The target was an acylphosphatase-like domain-containing protein from Entelegynae, a group of spiders, and the sequence used may represent one domain of it.

Target sequence: MRGREIIVWRTPRRSWETMESRALPVLVQVDFEVFGDLQGVSFVQHAKTLADRIGVRGWIKLTFYGTAIGQIQGEKEKVDEMALWLRHTGCPRSRIHYVDFQNWRVTDGFEYRKFSARV

Starting minibinder, 73 residues: SLEERIARLKAEAIEYNRERRKLWRIHAKLLAGAGSRENLKRAEELEDVIMRLSFRMHRRVRQVEEAEAELAQ

The site comprised the target's strand residues Glu33, Phe35, Gly36, Asp37, Gly66, Thr67, His97 and Tyr98, together with Phe64 and Tyr65 in a loop. The binder faced it with two helices. All structures and binding changes described here were computational predictions, not experimental observations. Each variant was made from, and compared with, the best design up to that point, called the parent sequence.

The mutation p.Val64Leu was expected to reduce affinity greatly. Val64, on the binder's second helix, had only grazed the target's Phe64. Leucine is longer and might have reached further toward the ring, but the variant could not be placed reliably on the target, so the cause remained unclear.

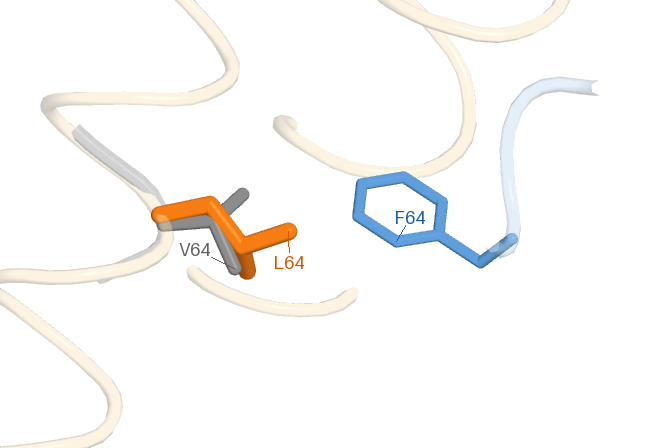
The p.Val64Leu variant overlaid on the parent's pose near target Phe64, with the old side chain in gray, the new one in orange and target residues in blue. Throughout, dashed lines are the polar contacts of just the one model drawn; a bond that most other predictions lack is treated as absent in the text.

With p.Ile14Val, predicted binding was much weaker. Ile14, on the first helix, had rested against target Phe64 and Tyr65. No dependable complex emerged, but valine is one carbon shorter and plausibly covered these rings less well.

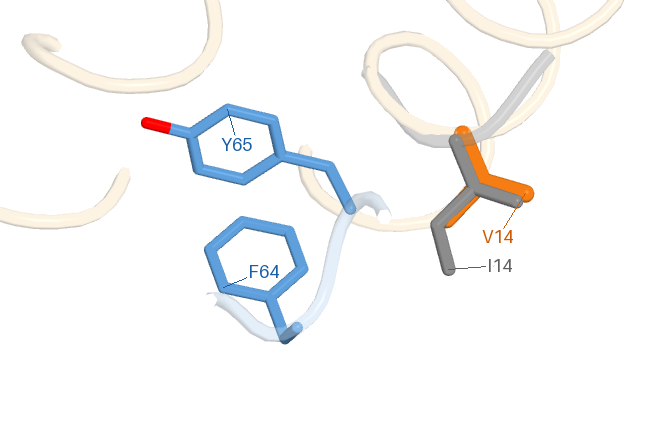
The p.Ile14Val variant overlaid on the parent's pose beside target Phe64 and Tyr65.

The p.Val61Ile variant was expected to be a far weaker binder. Val61 of the second helix had lain against target Tyr65. The variant's position on the target was uncertain, though the result suggested little room for an extra carbon.

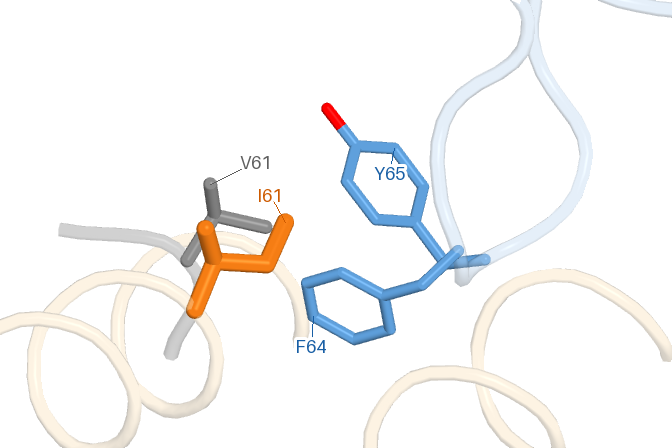
The p.Val61Ile mutation with target Phe64 and Tyr65.

At the same position, p.Val61Thr also made predicted binding much weaker. Threonine resembles valine in shape but replaces a methyl group with a hydroxyl. No reliable structure was obtained, although a polar group would be a poor substitute in a hydrophobic contact with target Tyr65.

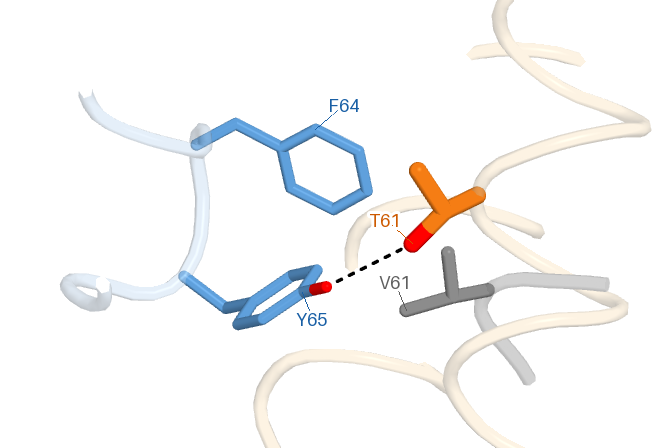
The p.Val61Thr mutation beside target Phe64 and Tyr65.

A large loss of affinity was expected from p.Arg20Trp. Arg20, on the first helix, had leaned on target Phe35 and Tyr98 and hydrogen-bonded to His97. The variant had no well-defined binding mode, perhaps because a broad, rigid indole could not fit where the flexible arginine had.

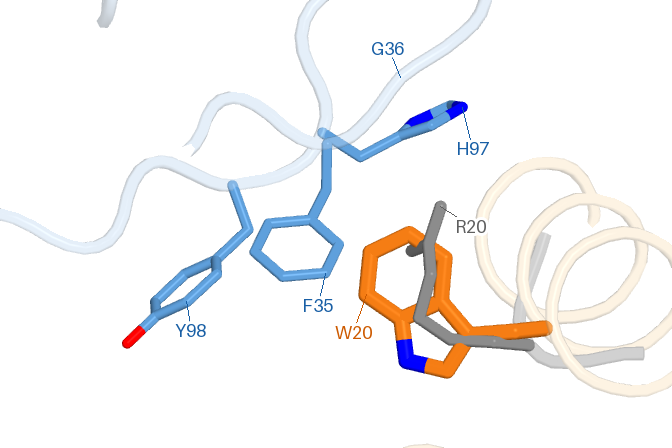
The p.Arg20Trp mutation among target Phe35, Gly36, His97 and Tyr98.

The p.Asn17Gly variant was expected to bind far more weakly. Asn17 of the first helix had formed a hydrogen bond to the backbone of target Tyr65. Glycine has no side chain to make that bond and also tends to destabilize helices. Without a trustworthy complex, these possible causes could not be separated.

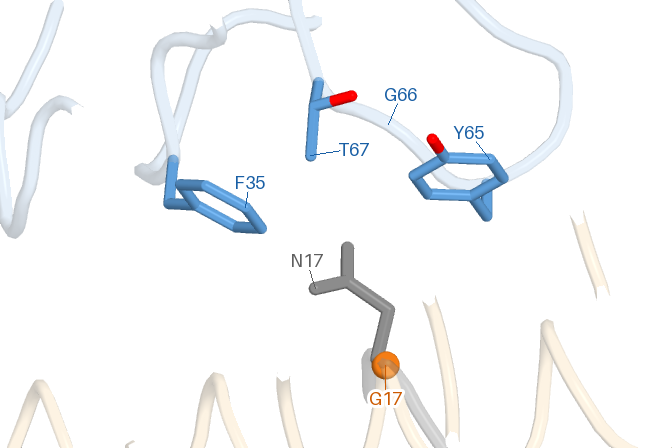
The p.Asn17Gly mutation near target Phe35, Tyr65, Gly66 and Thr67.

Predicted binding was much weaker with p.Trp24Thr. Trp24, further along the first helix, had covered target His97 and Tyr98. The variant found no convincing placement, and the small threonine probably could not replace the wide surface of the indole.

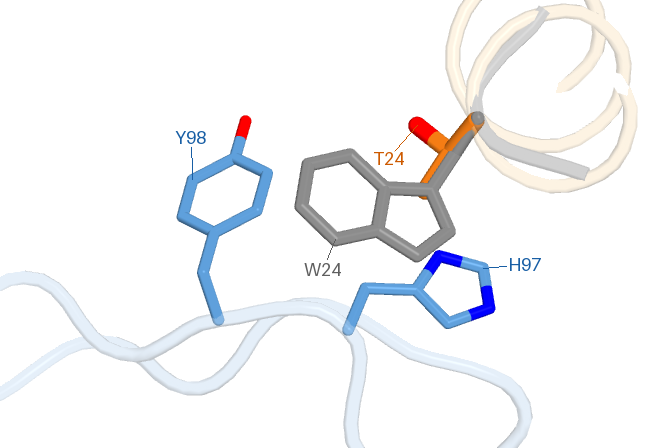
The p.Trp24Thr variant overlaid on the parent's pose at target His97 and Tyr98.

The double mutation p.Arg20Tyr+p.Ile50Leu was expected to reduce affinity sharply. It put another aromatic ring in place of Arg20 and altered Ile50, a second-helix residue that had only brushed target Tyr98. The result echoed that of tryptophan at position 20, but the complex was uncertain and neither mutation could be singled out.

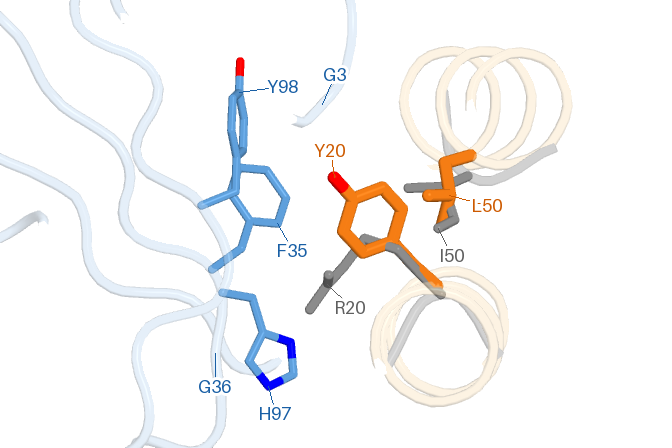
The p.Arg20Tyr+p.Ile50Leu mutations with target Gly3, Phe35, Gly36, His97 and Tyr98.

For p.Lys10Val, predicted binding was far weaker. Lys10 of the first helix had lain against target Phe64. Although lysine ends in a charge, its hydrocarbon stem can make nonpolar contacts. Valine may have lacked the necessary reach, but no reliable structure was available to show this.

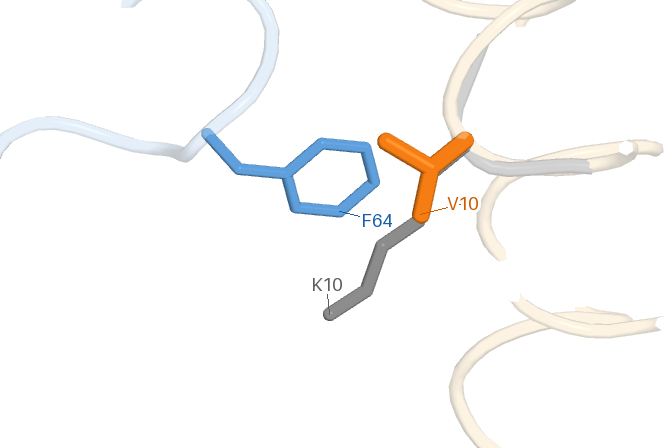
The p.Lys10Val variant overlaid on the parent's pose next to target Phe64.

The p.Trp24Tyr+p.Val61Leu variant was expected to be a much weaker binder. It reduced the binder's ring over target His97 and Tyr98 while enlarging the side chain facing target Tyr65. Either change could have spoiled the fit, and no credible binding mode emerged. The starting design remained the parent sequence.

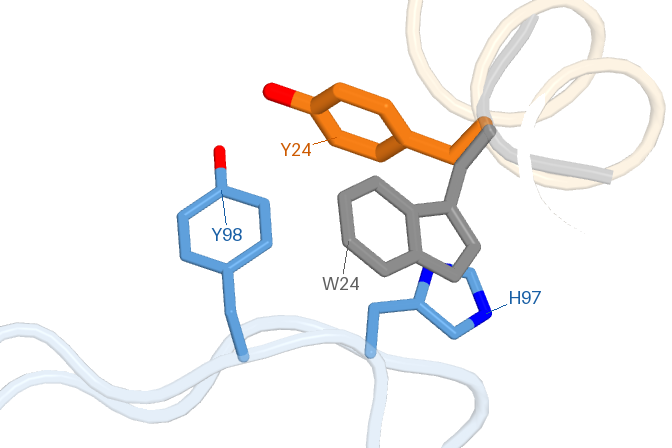
The p.Trp24Tyr mutation at target His97 and Tyr98, with the variant overlaid on the parent's pose.

The combination p.Arg20Ile+p.Glu38Ala was expected to enhance affinity. Ile20 kept the contact with target Phe35 but gave up arginine's interactions with His97 and Tyr98. Elsewhere, binder Asn17 gained packing against target Tyr65, while binder Ser54 lost its hydrogen bond to target Tyr98. Position 38, on the second helix, made no persistent target contact before or after.

A compact hydrophobic residue may have suited Phe35 better than a long, charged one. However, alanine favors helices and could have helped indirectly, so the credit belonged to the pair. This variant became the parent sequence.

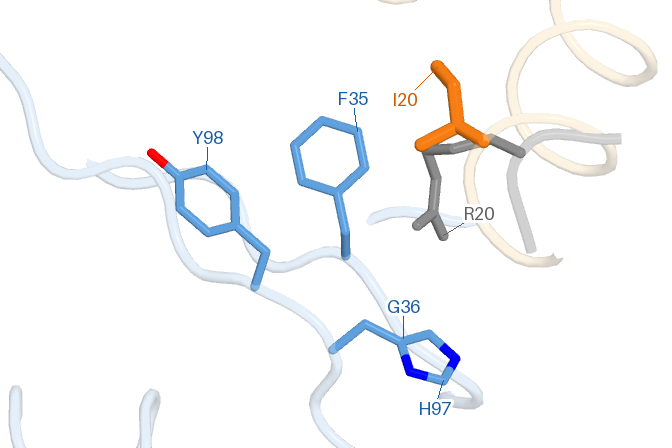
The p.Arg20Ile mutation among target Phe35, Gly36, His97 and Tyr98.

With p.Trp24Met+p.His58Tyr, predicted binding was weaker. Met24 still met target His97 and Tyr98 and also reached Trp9 and Phe35. On the second helix, Tyr58 preserved histidine's hydrogen bond to target Glu33 and packed against that residue and target Ile7. The binder shifted, bringing its Arg21 against target Gly36 and its His27 and Glu47 against target Trp9. These added contacts did not explain the decline, and they illustrated that a more extensive interface need not be a more favorable one.

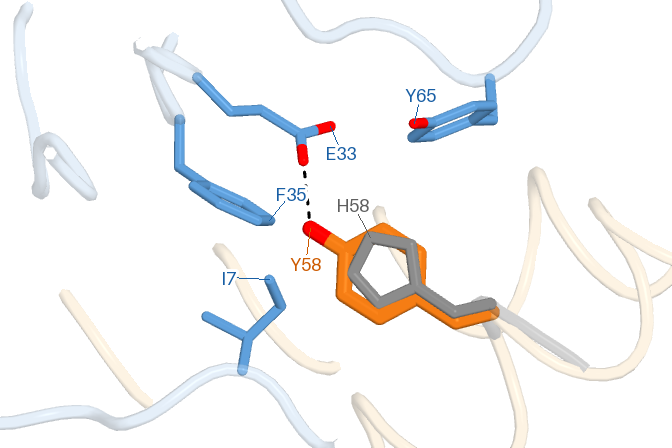
The p.His58Tyr mutation with target Ile7, Glu33, Phe35 and Tyr65, the parent binder overlaid on the new pose.

A large reduction in affinity was expected for p.Trp24Gln+p.Ala28Trp. Gln24 touched target His97 and hydrogen-bonded to it, but no longer covered Tyr98. On the same helix, Ala28 had made no lasting contact, and Trp28 only skimmed target Arg95. The new hydrogen bond was probably poor compensation for the indole, although the two mutations were not separated.

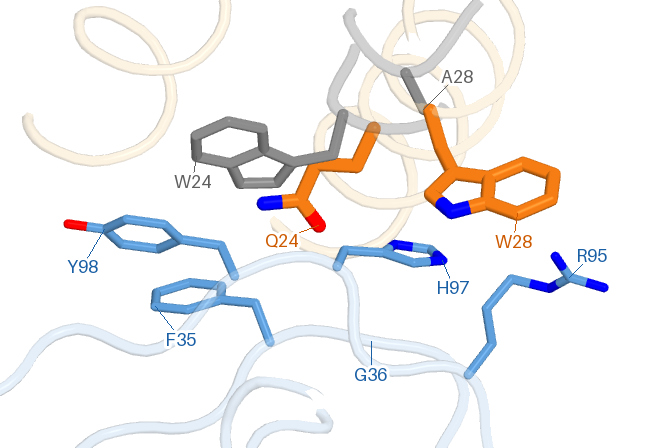
The p.Trp24Gln+p.Ala28Trp mutations near target Phe35, Gly36, Arg95, His97 and Tyr98.

The p.Ile20Val+p.Val64Glu variant was expected to bind much more weakly. In the parent sequence, Ile20 rested on target Phe35, and Val64 now sat firmly against target Phe64. One mutation shortened a hydrophobic side chain, and the other introduced a charge beside a nonpolar ring. Either could have been costly, but the complex could not be modelled with confidence.

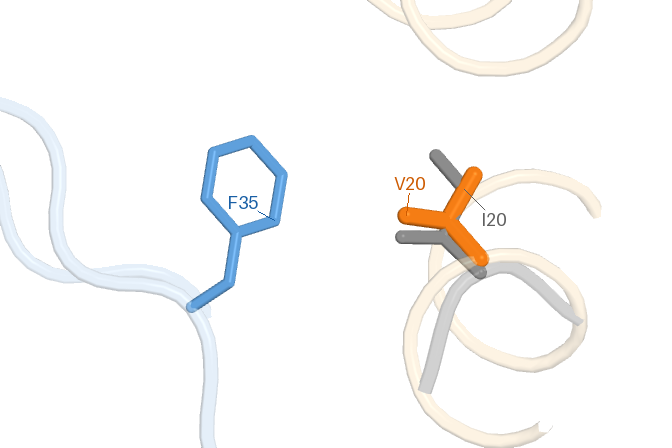
The p.Ile20Val mutation beside target Phe35, with the variant overlaid on the parent's pose.

The mutation p.Ile14Lys was expected to reduce affinity. Lys14 contacted target Phe64 and Tyr65 just as isoleucine had, so the contacts alone offered no explanation. Together with the valine result, this suggested that the position needed both sufficient size and a compact, nonpolar shape.

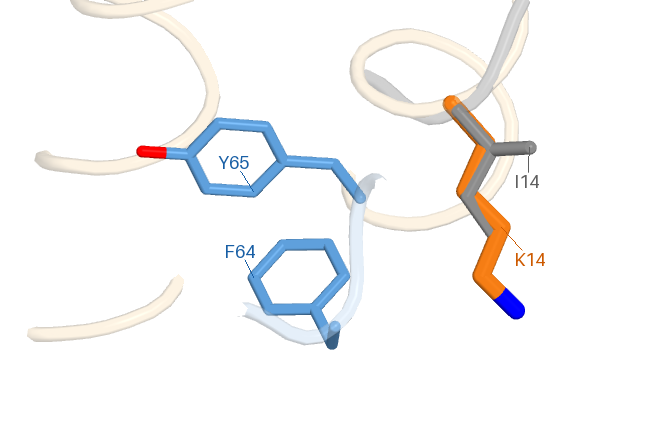
The p.Ile14Lys mutation against target Phe64 and Tyr65.

When p.Val61Ile was tried in the current parent sequence, predicted binding was again far weaker. Ile61 still met target Tyr65, but binder Val64 lost its packing on target Phe64. The extra carbon may have held this part of the helix away from the loop, consistent with a close fit around valine.

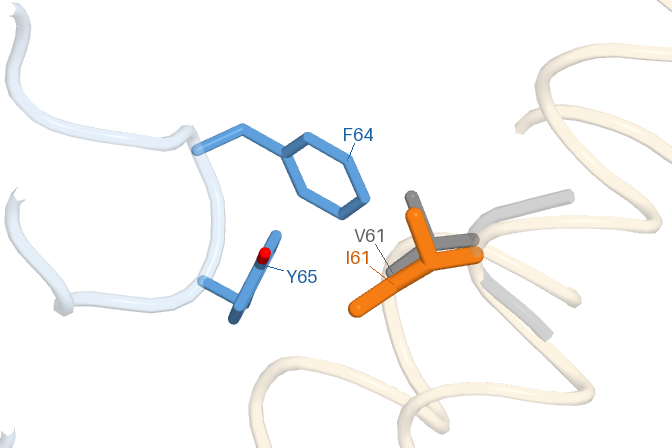
The p.Val61Ile mutation in the updated parent sequence, with target Phe64 and Tyr65.

The p.Ser54Ile variant was expected to be a stronger binder. Ser54, on the second helix, had already lost its hydrogen bond and made only glancing contact with target Phe35. Ile54 packed against that ring, and binder Met51 gained a contact with target Tyr98. Replacing an underused hydroxyl with a larger hydrophobic group probably completed a nonpolar patch around Phe35, alongside binder Ile20 and Met57. This variant became the parent sequence.

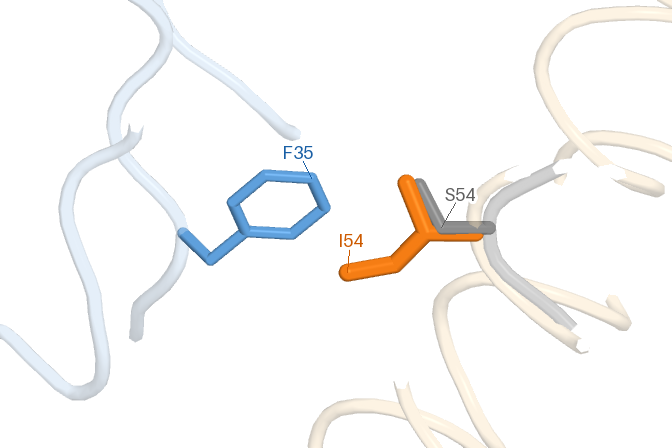
The p.Ser54Ile mutation next to target Phe35.

Predicted binding was weaker with p.Ala13Ile. Ala13 of the first helix had sat against target Phe64. Ile13 reached both Phe64 and Tyr65, but binder Val64 lost its contact with Phe64. As with isoleucine at position 61, added bulk seemed to disturb the neighboring packing, and the mutation was not kept.

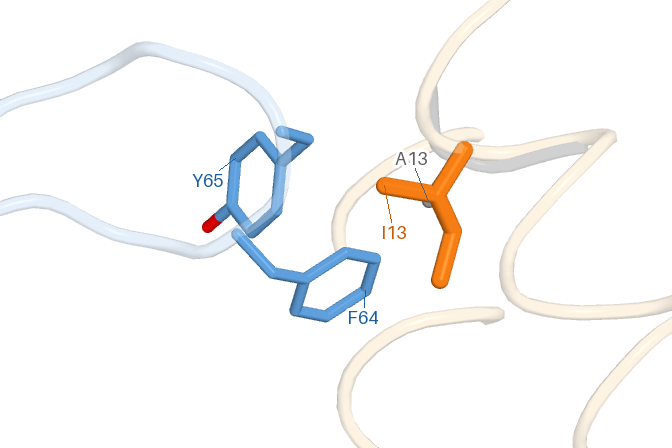
The p.Ala13Ile mutation at target Phe64 and Tyr65, with the parent binder overlaid on the new pose.

The best design overall carried p.Arg20Ile+p.Glu38Ala+p.Ser54Ile. Its interface was modelled with confidence, and it was expected to be a far stronger binder than the starting design.

Final sequence: SLEERIARLKAEAIEYNREIRKLWRIHAKLLAGAGSRANLKRAEELEDVIMRLIFRMHRRVRQVEEAEAELAQ

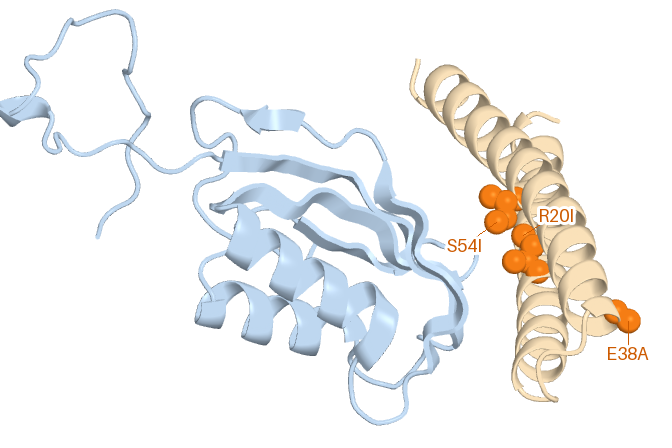
The whole final complex, with the target in pale blue, the binder in pale orange and side chains differing from the start as orange spheres.

The predictions favored a binder that fitted closely around the target's aromatic residues. At target Phe35, they favored aliphatic side chains: binder Ile54 and Ile20, the latter introduced together with Ala38, next to Met57. Target His97 and Tyr98 were best covered by the binder's broad Trp24, with Met51 also meeting Tyr98. The target's Phe64 and Tyr65 loop called for precise sizes, with a long Lys10, a small Ala13, a hydrophobic Ile14 and compact valines at binder positions 61 and 64.

The favored design also retained polar anchors. Binder Asn17 hydrogen-bonded to the backbone of target Tyr65, and binder His58 to target Glu33. Binder Arg21 and Arg25 formed salt bridges with target Asp37, although their importance was not tested by mutation. The predictions argued against aromatic rings at binder position 20, smaller residues at 10, 14, 17 and 24, added bulk at 13, 61 and 64, and polar or charged replacements at 14 and 61.